Engineer: The target is the ribonuclease VapC from Hyphomicrobiales: MVIDTSAVVAILRSEPEAPRLERALVSDPIRLIPATCVLEARMVLVSRRGEHALAEIDLWLRKIEADIIPVDSELVDLATQGWLTYGKGHHPAPMNFADCLSYALAKRADEPLLFVGKDFSQTDIEAA

The starting design is a 64-residue minibinder: MEREIDAYERAIEEEVPQGSPEVFEGIRKRFRDLLLRADSAGRRRLRRLWKRFLRLRAEVLARR

Structure prediction before any mutation:
């Protein structure tokens, strides 16, 4: 699976969705996260809880053995296609910058996406 | 790509049984790199090899 920022934040803040997200993580040994989602999750959690959250995020990523995927030109091309399809015009839940990279990684790897909310529900990506 | 996946399979079989944390990390990084470049058949094969790696690693860690 590919892990979106929304899933990381929900788990580490113990939001109501956390048990469902954790069960999904246990069921799949392949765990990919875009590098941009790691940065976004750090920014959200540091803003809420201070700089000690950085170590907590890093420990959690190691515990689940997540692979942090760098941004390259191929990923950017896929993210651009995703944005043109689902982020532009009258899309009911348009993807933001980081969403486009989560979408792109899920398309590239042919993996389901782990997320919270409706941002990806109207896309062609399978939910994890 | 088939030759790279063959080499990856041999590395799992030959290196993991006597492996260290460094060997396990190397096997994980190679999986990621191959997965992002493979076609759908290669991805299915890599997913099977990943599960084999996890089983072998668990067996090695249980003996220590």
């Amino acid at each position: 699976m590919v892990i979106d920022t929304s899933a990381v934040v929900a788990i580490l803040r113990s939001e109501p969705e956390a048990p469902r997200l954790e069960r999904a993580l246990v069921s799949d040994p392949i765990r990919l996260i875009p590098a941009t989602c790691v940065l976004e999750a750090r920014m959200v959690l540091v803003s809420r809880r201070g700089e000690h959250a950085l170590a907590e995020i890093d420990l959690w990523l190691r515990k689940i053995e997540a692979d942090i995927i760098p941004v390259d030109s191929e990923l950017v091309d896929l993210a651009t296609q995703g944005w043109l399809t689902y982020g532009k015009g009258h899309h009911p839940a348009p993807m933001n910058f980081a969403d486009c990279l989560s979408y792109a990684l899920a398309k590239r790897a042919d993996e389901p996406l782990l997320f919270v909310g409706k941002d990806f529900s109207q896309t062609d990506i399978e939910a994890a | 790509m088939e030759r790279e996946i063959d080499a990856y399979e041999r590395a799992i079989e030959e290196e993991v049984p006597q492996g260290s944390p460094e060997v396990f990390e190397g096997i994980r990084k190679r999986f990621r790199d191959l997965l992002l470049r493979a076609d759908s058949a290669g991805r299915r094969r890599l997913r099977r090899l990943w599960k084999r790696f996890l089983r072998l690693r668990a067996e090695v860690l249980a003996r220590r």

What does the site look like?

Analyst: The target offers Leu105, Arg108 and Ala109 on a helix, Leu32, Asp67 and Ile69 on strands, and Pro29, Ile30, Glu65, Asp110 and Glu111 in loops. All structures and binding effects here are computed, and only experiments could confirm them. The starting design, our first parent sequence, has no reliable placement on the target.

Engineer: Could R32H+L36V, in binder helix 2, weaken the interaction?

Analyst: Yes, it is predicted to weaken it. Neither variant nor parent docks convincingly, so contacts cannot explain why.

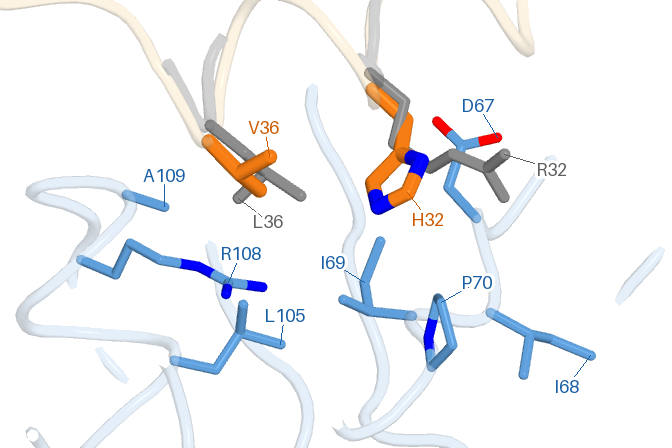
R32H+L36V, with old side chains in gray, new ones in orange, and target residues, including Asp67, Ile69 and Leu105, in blue. The close-ups each come from a single predicted structure, whose polar contacts are dashed; the discussion ignores those that don't recur across predictions.

Engineer: Which direction does binding move with R28H+R57Y, in helices 2 and 3?

Analyst: Downward, in the prediction. Again there is no dependable pose to interpret.

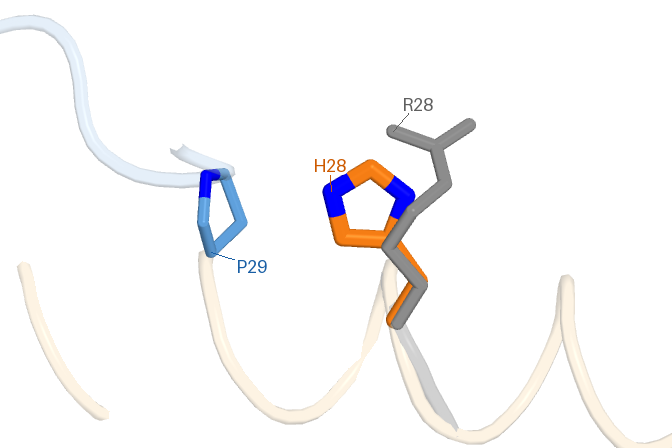
R28H near target Pro29, with the old binder overlaid on the new pose.

Engineer: Will the target be bound less tightly after L54Q+R57K, in helix 3?

Analyst: No, about equally tightly, as modelled. Placement remains uncertain, and the parent sequence stays.

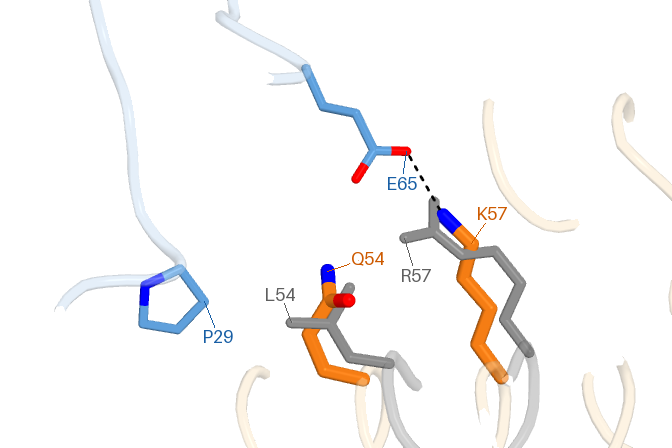
L54Q+R57K near target Pro29 and Glu65.

Engineer: Could R32D+R57E cost the binder some grip?

Analyst: Yes, the predicted grip loosens. Two positive charges become negative, but without a trustworthy pose neither can be blamed.

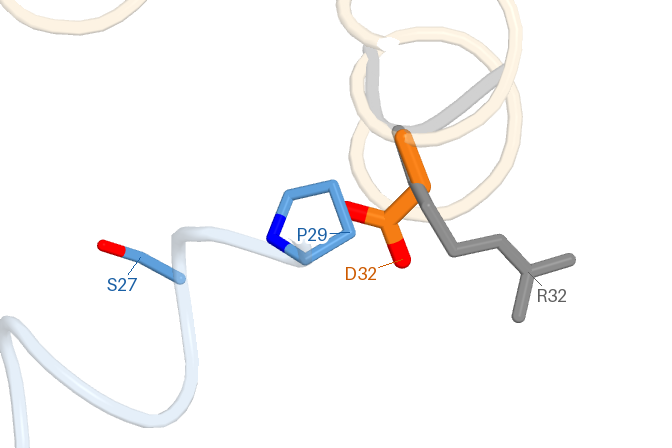
R32D near target Ser27 and Pro29, with the old binder overlaid on the new pose.

Engineer: Give a verdict on R32A: tighter, looser or the same?

Analyst: Far tighter, by prediction. The binder now has a defined position, with its Ala32 resting against target Asp67. Arginine might seem a natural partner for aspartate, but this spot probably needs a small, neutral side chain that lets helix 2 approach. This variant becomes the parent sequence.

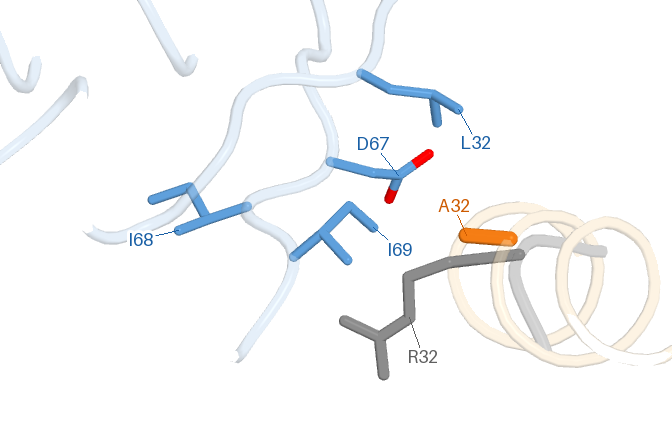
R32A near target Leu32, Asp67 and Ile69.

Engineer: After L36E+W50N, how well does it bind?

Analyst: Much less well, as predicted in a different pose. Binder Leu36 sat among target Ile69, Leu105, Arg108 and Ala109, with a backbone hydrogen bond to that arginine; glutamate finds no lasting contact. In helix 3, binder Trp50 touched target Pro29 and Ile30 and hydrogen-bonded to the proline's backbone, whereas asparagine reaches only the isoleucine. Either loss could matter.

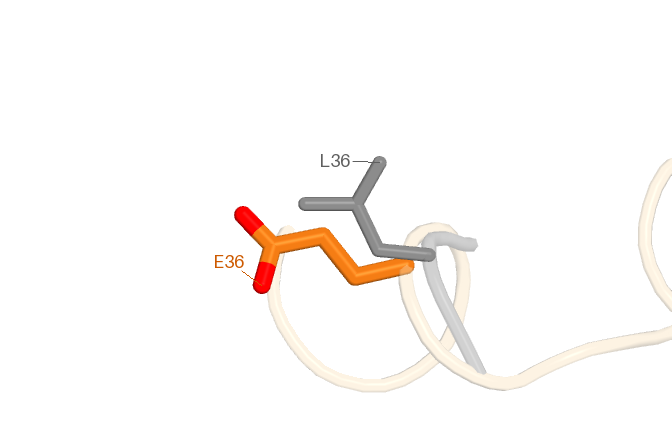
L36E, with the old binder overlaid on the new pose and no target residue near enough to draw.

Engineer: Could R43K+R47K, in helix 3, weaken the interaction?

Analyst: Unlikely; it is expected to strengthen it. Binder Lys43 still touches target Ala109 and Asp110 and adds a hydrogen bond to the backbone of target Arg108. Binder Lys47 keeps arginine's contact with target Ile30, its bonds to the backbone of target Ala109 and Asp110, and its salt bridge to target Glu111, which it now also lies against.

Elsewhere, binder Lys51 meets target Pro29, while binder Arg28 loses its packing against target Asp67. Lysine may fit the same charge into less space, though neither mutation is tested alone. Both carry forward.

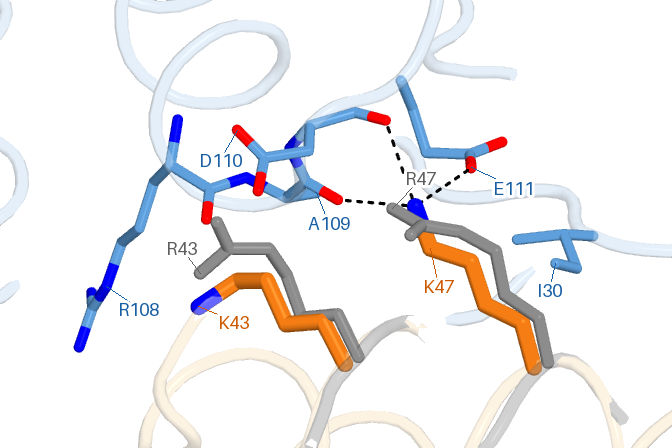
R43K+R47K near target Ile30 and Arg108 through Glu111.

Engineer: Which way does binding move with L54K?

Analyst: Sharply downward, as computed. Like leucine, the lysine touches target Pro29. It gains a salt bridge to target Glu65 but also approaches target Arg31, and that repulsion may outweigh the new pairing.

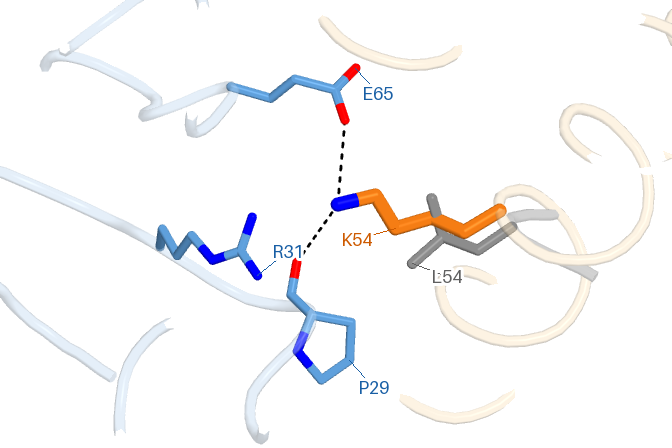
L54K near target Pro29, Arg31 and Glu65.

Engineer: Will the target be held less tightly after F31H+R57L?

Analyst: Yes, far less tightly in the prediction, with no reliable pose. In the parent, Phe31 on helix 2 leans on target Ile30, and binder Arg57 forms a salt bridge with target Glu65. A hydrophobic contact and a charge pair change together, so their shares are unknown.

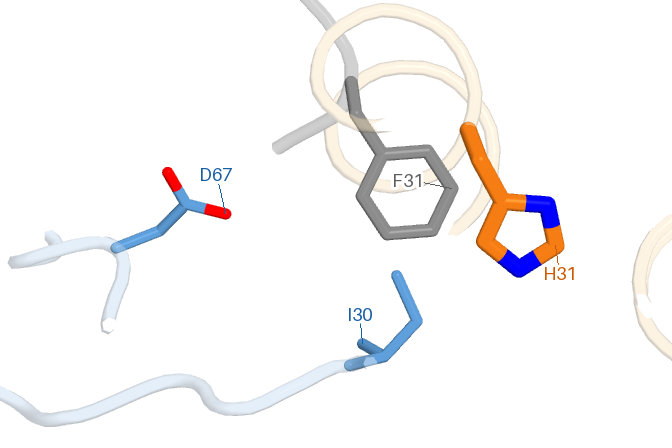
F31H near target Ile30 and Asp67.

Engineer: Could L36E+R57Y cost some grip?

Analyst: Yes, the modelled grip loosens greatly, and docking becomes uncertain. Glutamate brings charge to the largely hydrophobic patch under binder Leu36, and tyrosine cannot keep the salt bridge to target Glu65. Both plausibly hurt.

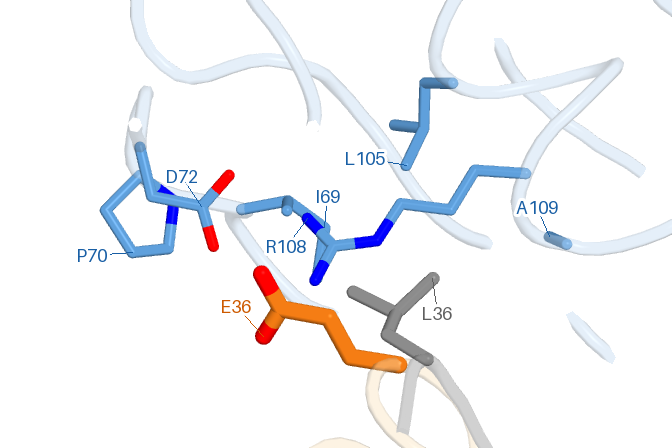
L36E near target Ile69, Leu105 and Arg108, with the variant overlaid on the earlier pose.

Engineer: What is the verdict on K43M?

Analyst: Much looser, by prediction. Methionine touches target Arg108 and Ala109, but its side chain cannot donate lysine's hydrogen bond to the Arg108 backbone, a likely cause. Its contact with target Asp110 also goes, and binder Trp50 stops packing against target Pro29.

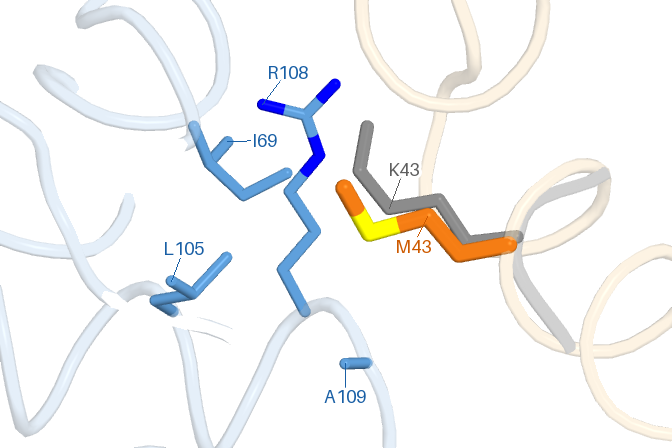
K43M near target Arg108 and Ala109, with the old binder overlaid on the new pose.

Engineer: How well does it bind after R28Y+A32K?

Analyst: Predicted binding is much poorer, with no settled placement. Binder Arg28 lay against target Glu65 and formed a salt bridge with target Asp67. Tyrosine removes that charge, while lysine returns a long side chain to binder position 32 and may crowd it.

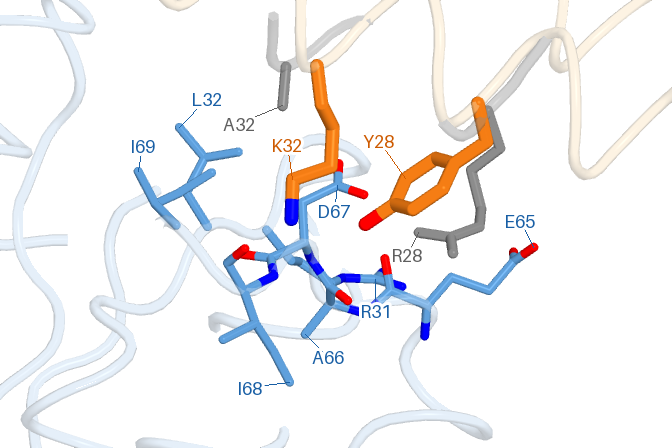
R28Y+A32K near target Glu65 and Asp67, with the variant overlaid on the earlier pose.

Engineer: Could F31H+S40A weaken the interaction?

Analyst: Yes, it is predicted to weaken it greatly. Binder His31 still meets target Ile30, and alanine in helix 3 gives up only serine's faint brush with target Asp110. However, binder Leu36 loses target Leu105, and binder Lys47 loses target Ile30 and its bond to target Ala109. The damage may therefore be indirect.

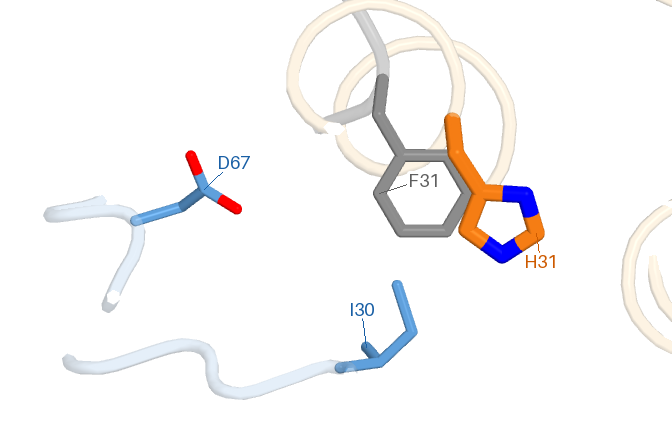
F31H near target Ile30 and Asp67.

Engineer: Where does binding go with L36D+K47R?

Analyst: Steeply downward in the prediction, leaving no credible pose. Arginine at binder position 47 made good contacts earlier, so aspartate facing the hydrophobic patch is the likelier culprit, though it is not isolated.

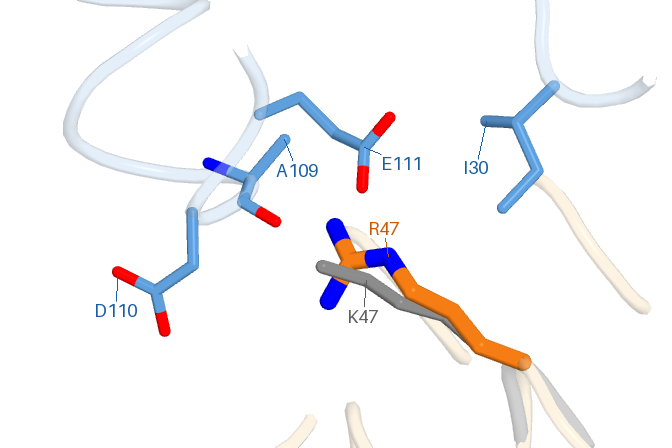
K47R near target Ile30, Asp110 and Glu111, with the variant overlaid on the earlier pose.

Engineer: Will the target be bound less tightly after F31I?

Analyst: No, about equally tightly, as computed. Isoleucine makes no stable contact, suggesting that phenylalanine's touch on target Ile30 is dispensable. Other shifts may compensate: binder Trp50 trades target Pro29 for target Leu32, and binder Arg28 regains packing against target Asp67. The parent sequence stays.

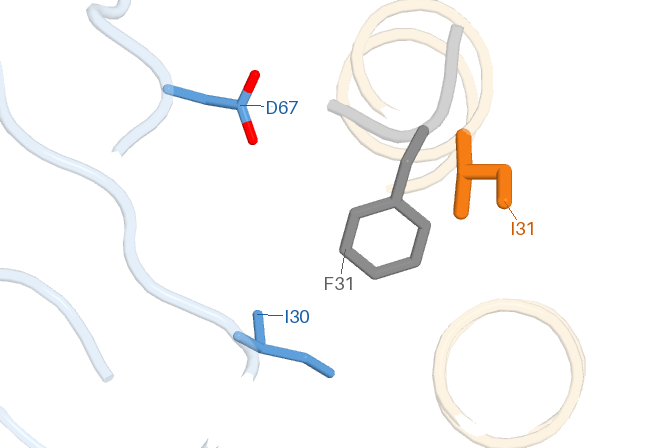
F31I near target Ile30 and Asp67.

Engineer: Could L36Y cost the binder some of its hold?

Analyst: Yes, the expected hold loosens a great deal. Tyrosine keeps target Ile69 and Arg108 but loses target Leu105, Ala109 and the backbone hydrogen bond. Binder Ala32 also leaves target Asp67. The side chain's bulk or its polar hydroxyl may fit poorly.

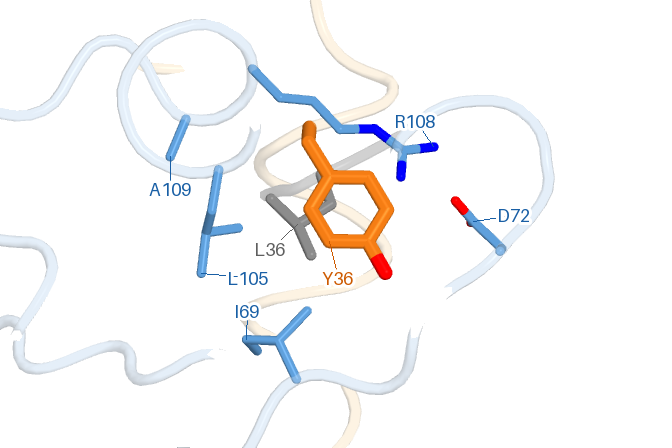
L36Y near target Ile69, Leu105 and Arg108.

Engineer: And L36F: tighter, looser or the same?

Analyst: About the same, by prediction. Phenylalanine keeps all of leucine's packing partners, which points to the hydroxyl as tyrosine's problem. Binder Leu35 gains target Ala109, but the backbone hydrogen bond goes, as do binder Arg28's salt bridge and Ala32's contact with target Asp67, and binder Trp50's packing against target Pro29. The parent keeps leucine.

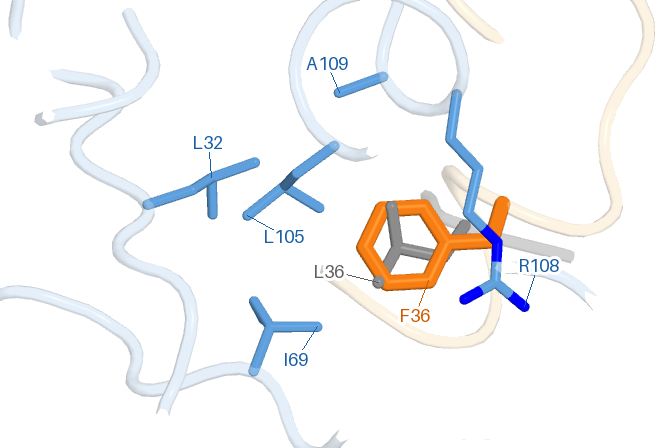
L36F near target Ile69, Leu105 and Ala109.

Engineer: After F31H+W50F, how well does it bind?

Analyst: Less well than before, as modelled. Both new residues retain the old packing, but phenylalanine cannot donate tryptophan's hydrogen bond to target Pro29. Binder Lys47 loses its packing against target Ile30 and Glu111 and its bond to target Ala109, perhaps outweighing a new bond from binder Arg28 to the backbone of target Glu65.

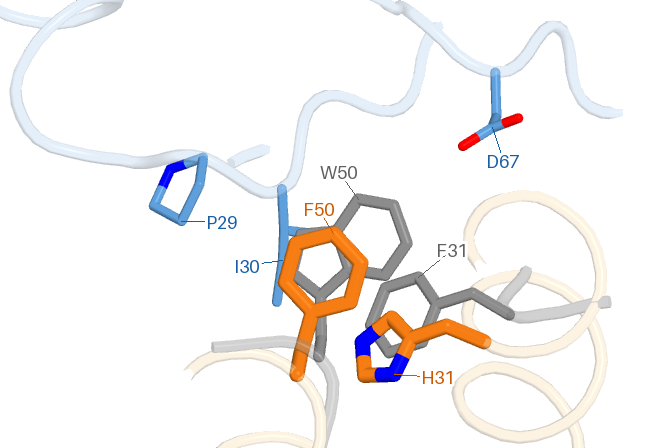
F31H+W50F near target Pro29, Ile30 and Asp67.

Engineer: Could V16A+W50F weaken the interaction?

Analyst: Unlikely; it is predicted to strengthen it. Binder position 16, in helix 1, has no steady contact before or after, and binder Phe50 keeps target Ile30 while losing target Pro29. The gain may come from binder Arg28, which adds a salt bridge to target Glu65 and a hydrogen bond to its backbone, although binder Glu25 now brings a like charge nearby. Neither mutation can take sole credit, and both carry forward.

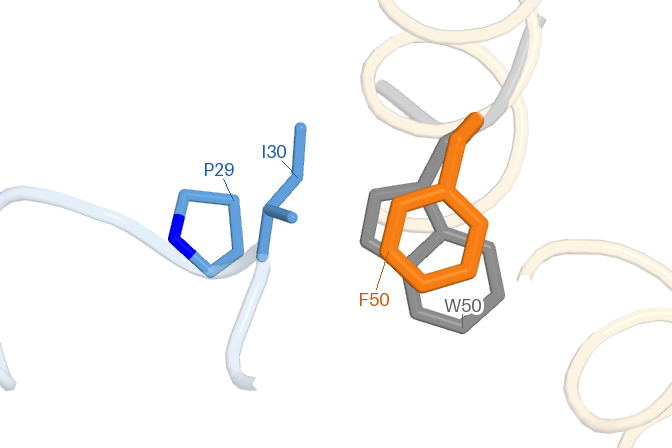
W50F near target Pro29 and Ile30.

Engineer: Which sequence ranks best overall?

Analyst: V16A+R32A+R43K+R47K+W50F has a confidently modelled interface and far better predicted binding than the start: MEREIDAYERAIEEEAPQGSPEVFEGIRKRFADLLLRADSAGKRRLKRLFKRFLRLRAEVLARR

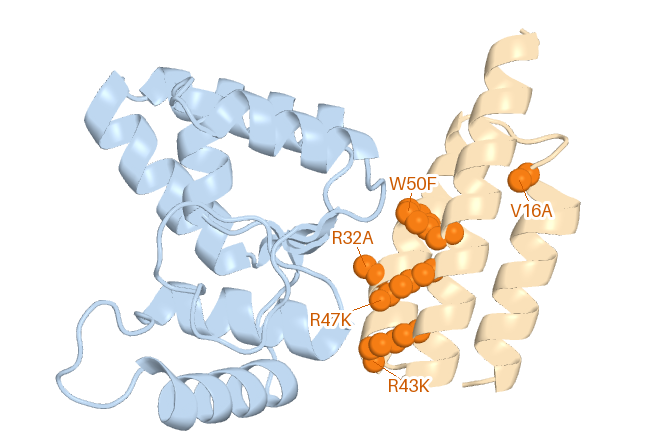
The final complex, with the target in pale blue, the binder in pale orange and the mutated side chains as orange spheres.

Engineer: What does this target want from a binder?

Analyst: On binder helix 2, the predictions favor a small, neutral residue at 32 against target Asp67, and leucine or phenylalanine at 36 against target Ile69, Leu105, Arg108 and Ala109. On helix 3, they favor lysines at 43 and 47 to bond with the target backbone from Arg108 to Asp110 and pair with Glu111, plus an aromatic residue at 50 and leucine at 54 over target Ile30 and Pro29. Binder Arg28 and Arg57 complement the acidic patch of target Glu65 and Asp67, though neither is tested alone.

They disfavor long, positive side chains at binder position 32, acids or tyrosine at 36, methionine at 43, and lysine at 54 beside target Arg31. Binder position 31 tolerates isoleucine, while every variant with histidine there ranks lower, always alongside another mutation.